# The interface between a minibinder and the protease Prp

The target is Prp, a ribosomal processing cysteine protease from Spirochaetota. Its binding site comprises one face of a helix, neighbouring strands bearing hydrophobic side chains, and adjoining loops.

Target sequence: MITVMFNVYANGLLNTITISGHAEFDKKGKDIVCAAVSVLIQTFYMTLKQLDGLIVNLIDDKVFSVTIENDFKNYTETLYGICSFLLTGIYLLKKNYPDYIKIINKGVNNGTS

Starting binder, 66 residues: MSEITLGQIAHYATFVKVEIVNNDDPDPREVLRRLLESDAGEALREELKEKDMSKEEFVEAVLERL

Backbone model:
């Protein structure tokens, strides 16, 4: 099972999204669910990195985690579009592969809590 | 002059879709109402006041994109 965990800022934009686990839909190298999640989250990260001055942090270890810092510059509208695209992809994956995707919405993160 | 943008509406429509499929909750109005009353909705509530848009107008705009 792949776990998609995320929290949001007060304005609804994604703060941190973390991908962990394995779908086990098929064997490694042929797992279309794992491949779809991988492309979706990596594309999300690479798209964010194109926004000059936006601070985006990546953890790529046992989990894949992308964090957008709370200084959006003039990108708020662009970020609503990028985040909507990502969430649509997650929605479709959960809808089509409900037994292989778990979504955890952590809600608003006001920093340490 | 300042308005709630179509990009913002689309984002919240997508957020509602995720909440529905994740929680098996068929009531998108209630999802939006909880958001507007929550800590996550604080900035949105302030923006709606600033732009003289009612919560109900916002909810209807989001529901149209589901």
């Amino acid at each position: 099972m792949i776990t998609v965990m995320f929290n949001v800022y007060a304005n609804g934009l994604l703060n941190t999204i973390t991908i962990s686990g394995h779908a086990e839909f098929d064997k490694k190298g042929k797992d279309i669910v794992c491949a779809a999640v991988s492309v979706l989250i990596q594309t999300f990260y690479m798209t964010l990195k194109q926004l000059d001055g936006l601070i985006v942090n990546l953890i790529d270890d046992k989990v894949f985690s992308v964090t957008i810092e709370n200084d959006f510059k003039n990108y708020t509208e662009t970020l609503y579009g990028i985040c909507s695209f990502l969430l649509t992809g997650i929605y479709l994956l959960k809808k089509n592969y409900p037994d292989y995707i778990k979504i955890i919405n952590k809600g608003v993160n006001n920093g340490t809590s | 002059m300042s308005e709630i943008t179509l990009g913002q509406i689309a984002h919240y429509a997508t957020f509602v879709k995720v909440e529905i499929v994740n929680n098996d909750d068929p009531d998108p109005r209630e999802v939006l109402r909880r958001l507007l009353e929550s800590d996550a909705g604080e900035a949105l509530r302030e923006e709606l006041k600033e732009k003289d848009m009612s919560k109900e107008e916002f909810v209807e705009a989001v529901l149209e994109r589901l």

The binder's helix 1 lies along the target helix from E77 to K95 and also reaches the strand residues F6, I103 and N105 and the loop residues N11 and G12. Its helix 3 meets target A10 and V108. Every structure and outcome described here comes from computation, with no measurement of binding. Each variant is made from the best design so far, the current lead, and compared with it.

## Helix 1 and the target helix

In G7A/H11F, the binder gives up a glycine whose backbone hydrogen-bonds to target E77, and a histidine that bonds to the backbone of target G12 while resting against Y80 and C83. The predicted result is essentially unchanged, and the starting design remains the lead. The variant cannot be placed reliably on the target, so its contacts are unknown.

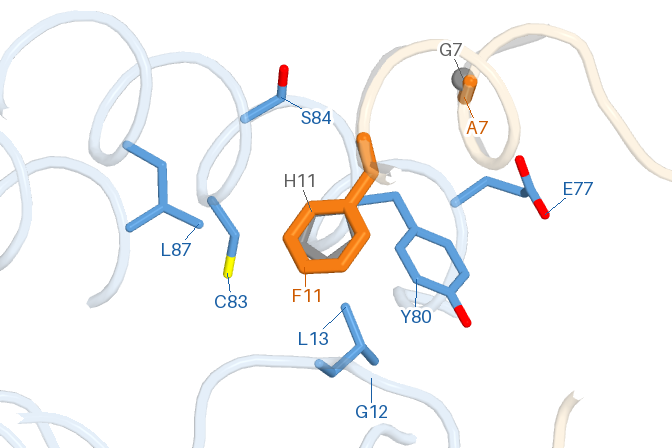
G7A/H11F near target G12, E77, Y80 and C83, with old side chains in gray, new ones in orange and target residues in blue. These views use one predicted model apiece and draw its polar contacts as dashes; the text counts only contacts that most of the models share.

A10N alters a binder alanine that only grazes target S84. The modelled interface improves, and the edit is carried forward. The asparagine has equally little contact with S84, so the contacts do not explain the gain.

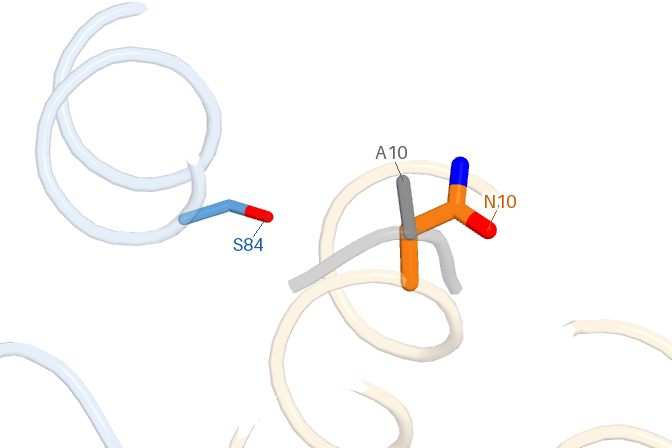
A10N beside target S84.

K17D reverses the charge of a binder lysine lying against target Y91. The edit is predicted to destabilize the complex severely and is dropped. No dependable arrangement emerges, but a short, acidic side chain is plausibly a poor substitute for a long, basic one beside an aromatic ring.

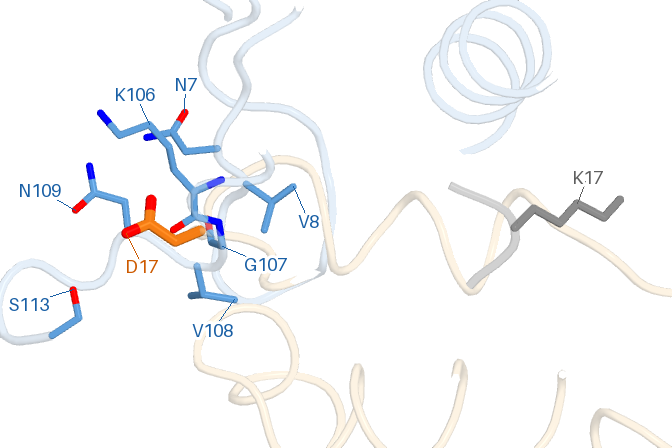
The K17D variant overlaid on the earlier design's pose, with target N7, V8, K106 to N109 and S113.

V21L/A40F enlarges two binder residues: V21, which contacts target Y91, K94 and K95, and A40, which contacts target V108. The pair brings a predicted loss and is set aside. The binder's placement becomes uncertain, and although crowding at either site is possible, neither edit can be singled out.

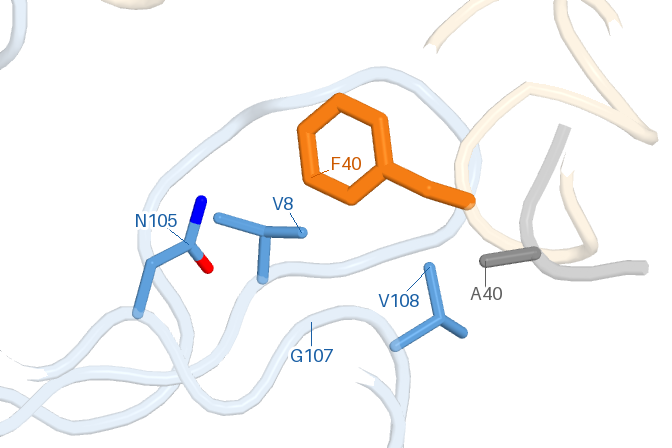
A40F among target V8, N105, G107 and V108.

## The target's loops and strands

H11Y/A40M replaces the histidine facing target G12, Y80 and C83 together with the alanine facing target V108. This combination is expected to help and becomes the current lead. Binder Y11 keeps the hydrogen bond to the G12 backbone and adds contacts with target L13 and S84. M40 reaches target V8 and G12, while binder A43 now touches target N11. Tyrosine probably offers more surface without sacrificing a polar group, and flexible methionine may mould itself to the strand and loop, but their contributions cannot be separated.

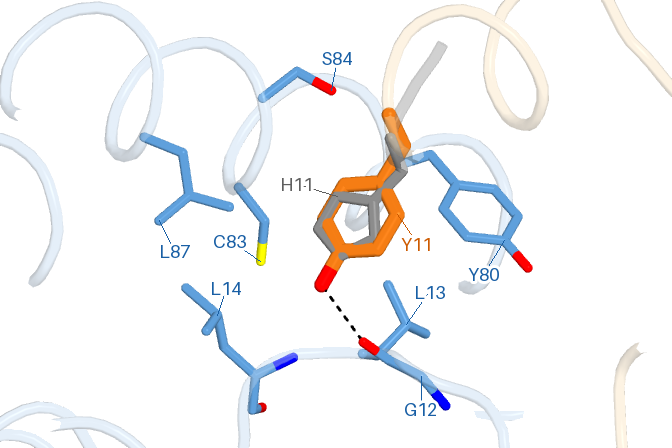
H11Y among target G12, L13, Y80, C83, S84 and L87.

K17A/N22P removes the lysine on target Y91 and an asparagine that touches target I103 and hydrogen-bonds to its backbone. The modelled interface deteriorates sharply, and the lead stands. Without a trustworthy model of the contacts, two explanations remain open: proline lacks an amide hydrogen and may distort helix 1, and alanine may be too short to cover Y91.

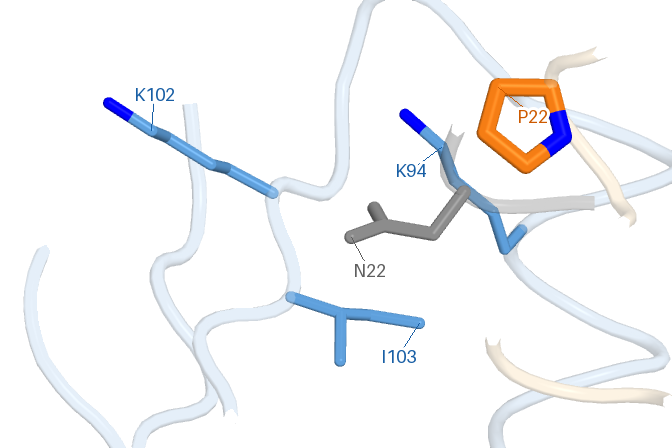
N22P near target K94, K102 and I103.

A43E lengthens the helix 3 residue that rests on target N11. It is predicted to stabilize the complex and is retained. E43 contacts both A10 and N11 of the target, and two backbone-to-backbone hydrogen bonds appear, from binder E43 to target A10 and from binder M40 to target G12. Binder F15 also gains contact with target N105, although Q8 loses its bond to target Y80. Since the new bonds use main-chain atoms, glutamate may act by seating helix 3 more closely against the loop.

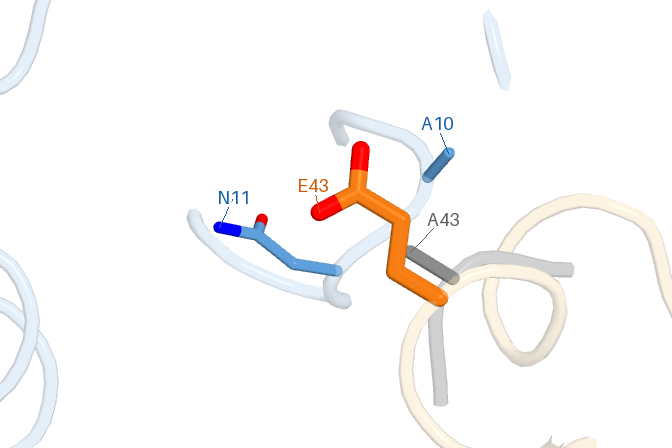
A43E beside target A10 and N11.

Y11Q/Y12V/D39E changes three binder contacts. In the current lead, Y11 spans target G12, L13, Y80, C83, S84 and L87, Y12 bonds to the backbone of target N11, and D39 touches target V108. A large predicted loss follows, and no edit is kept. Q11 bonds to G12 and S84 but packs only against Y80 and C83, V12 has no lasting contact, and E39 bonds to target N110. Both backbone bonds between helix 3 and the loop vanish. The new polar contacts apparently cannot make up for reduced packing and a looser hold on the loop.

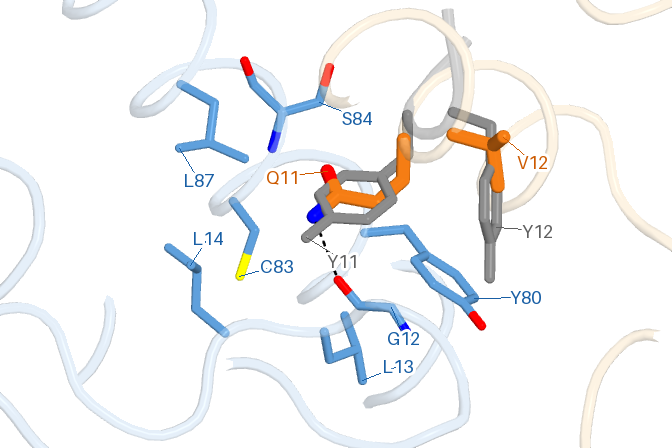
Y11Q/Y12V with target G12, L13, Y80, C83, S84 and L87.

## Polar contacts along the interface

Binder T14 hydrogen-bonds to target S84 and touches L87 and T88, and T14L makes it wholly nonpolar. The edit is expected to hurt and is not adopted. Leucine contacts all three residues but cannot form the bond, and binder V18 loses contact with L87. A small, hydroxyl-bearing side chain seems to suit this partly polar patch better.

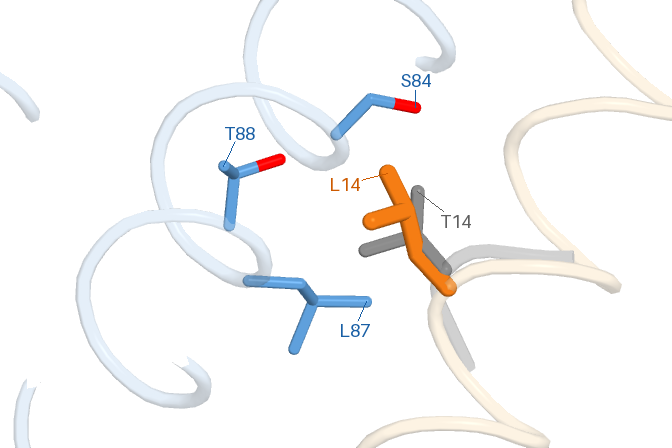
T14L against target S84, L87 and T88.

T5S removes a methyl group from the binder loop residue that both touches and hydrogen-bonds to target E77. The modelled interface holds roughly steady, and the lead keeps threonine. Serine preserves the bond without the packing, while binder Q8 regains its bond to target Y80, so the methyl group may matter little.

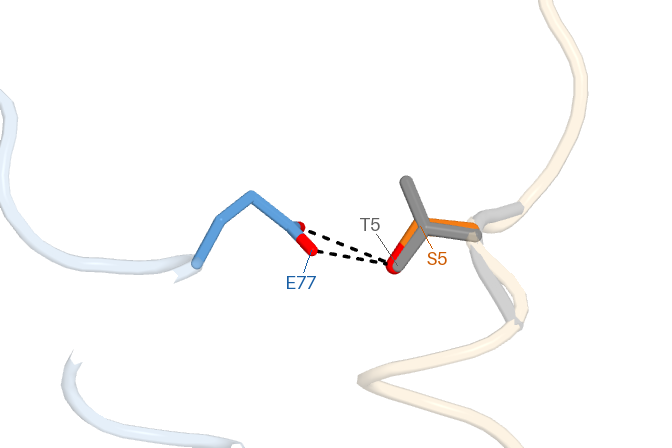
T5S beside target E77.

N22H/G41V replaces the asparagine bonded to target I103 and a helix 3 glycine that scarcely meets target A10. The complex is predicted to be strongly destabilized, and both edits are discarded. The new residues make much the same contacts as the old, but binder F15 loses target L87 and N105, and M40 shifts its packing from target G12 to G107 and V108. Added bulk at either position may therefore disturb how the helices sit.

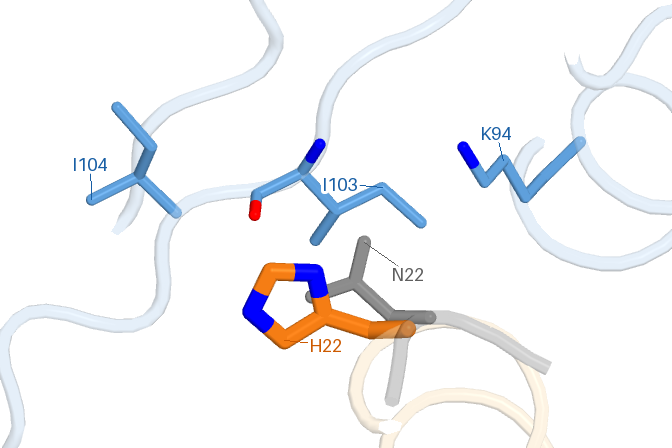
N22H near target K94, I103 and I104.

E43S shortens the glutamate that lies across target A10 and N11. The result is a predicted loss, so glutamate stays. Serine retains the backbone bond to A10 but packs only against N11. The bond from binder M40 to target G12 and the contact of F15 with target N105 both disappear. As with alanine earlier, a short side chain appears less able to settle helix 3 on the loop.

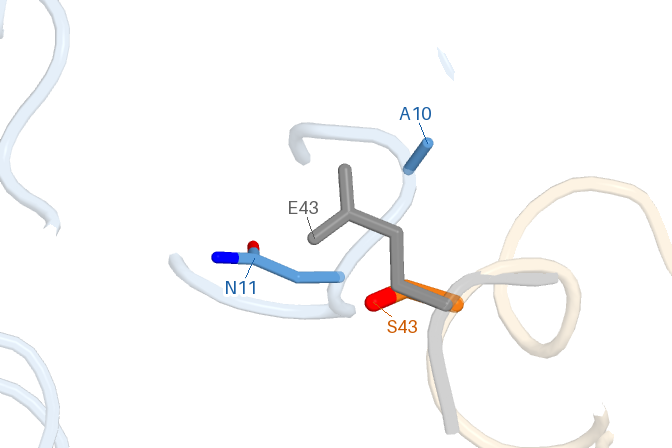
E43S beside target A10 and N11.

## Aromatic contacts and their neighbours

Y11P/F15M/M40L alters the tyrosine bridging the target's loop and helix, the phenylalanine on target F6, V8, L87 and N105, and the methionine on target V8 and G12. These edits are expected to hurt greatly and are dropped. The binder no longer takes up a well-defined position. Proline within helix 1 is a likely cause, though the other two edits may contribute.

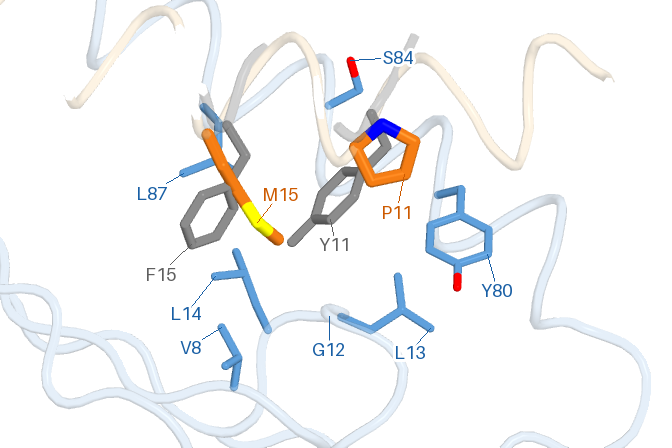
Y11P/F15M overlaid on the earlier design's pose, with target V8, G12, Y80 and L87.

K17I puts a branched hydrophobic residue in place of the lysine on target Y91. The modelled interface deteriorates, leaving the lead unchanged. Isoleucine still touches Y91, which suggests that contact alone is insufficient and that length or positive charge matters.

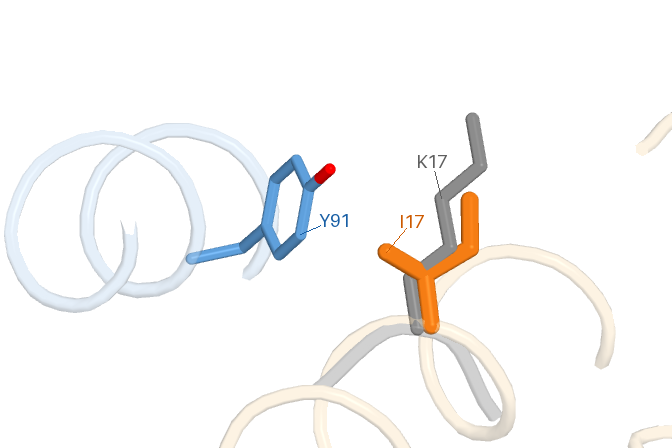
K17I against target Y91.

Y12R exchanges the binder tyrosine that hydrogen-bonds to the backbone of target N11. The predicted loss is large, and tyrosine is kept. Arginine's contacts cannot be assigned with confidence. It can donate hydrogen bonds too, so the rigid ring may be what positions the donor or supports the binder's fold.

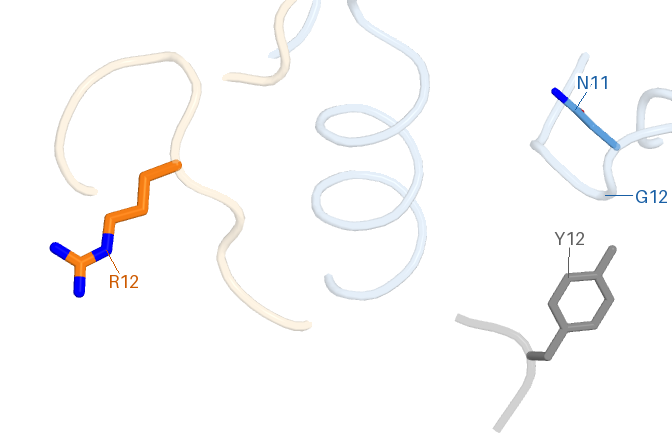
Y12R overlaid on the earlier design's pose, with target N11 and G12.

Q8K/K17R/L44M changes the glutamine on target Y80, the lysine on target Y91 and a leucine that only brushes target A10. The variant gives a predicted gain and becomes the current lead. Binder K8 stays against Y80 and adds a salt bridge to target E77, R17 maintains the Y91 contact, and M44 has no persistent partner on the target. The salt bridge is the most evident explanation, but no variant isolates it.

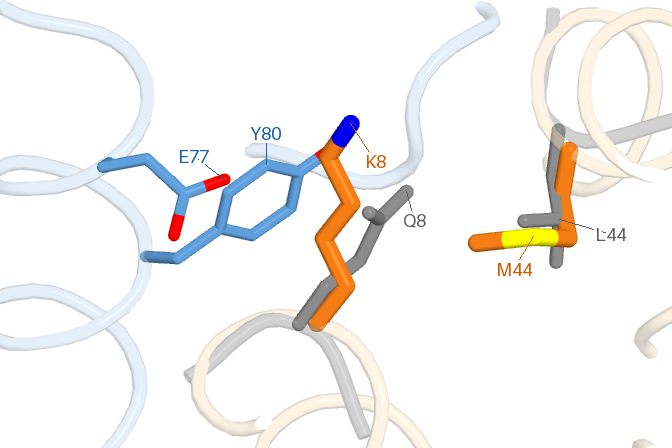
Q8K/L44M with target E77 and Y80.

## The interface as a whole

The best design overall carries Q8K/A10N/H11Y/K17R/A40M/A43E/L44M. Its interface is modelled with confidence and is predicted to be greatly improved over that of the starting design.

Final binder: MSEITLGKINYYATFVRVEIVNNDDPDPREVLRRLLESDMGEEMREELKEKDMSKEEFVEAVLERL

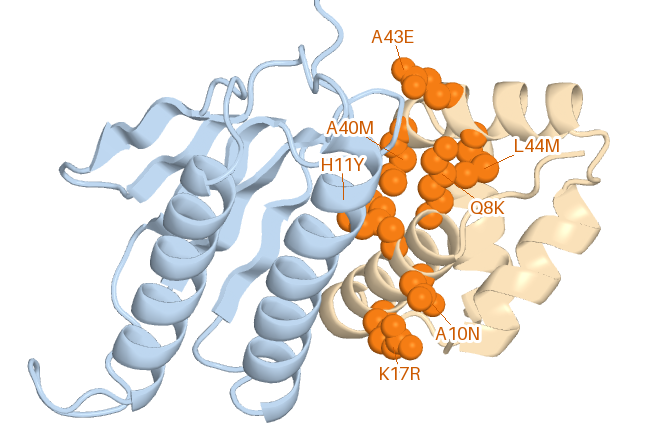
The final complex, with the target in pale blue, the binder in pale orange and side chains that differ from the start as orange spheres.

The predictions favor a binder whose helix 1 joins the target's helix, loop and strands. Tyrosine suits position 11, where it combines broad packing with a bond to target G12, and position 12, where both variants that replace it fare much worse. Hydrophobic F15, V18 and V21 cover the surface around target F6, L87, I103 and Y91, with hydrogen bonds from binder E19 and N22 alongside, although none of these is edited alone. Small hydroxyl-bearing residues fit positions 5 and 14, opposite target E77 and S84, and long, basic ones fit positions 8 and 17, opposite target E77 and Y91. Asparagine is favored at position 10 for reasons that remain unclear.

On helix 3, the favored designs carry methionine at 40 and glutamate at 43, whose backbones bond to the target loop. The predictions argue against proline in helix 1, aspartate or isoleucine at 17, leucine at 14 and a short side chain at 43, and against adding bulk jointly at 21 and 40 or at 22 and 41.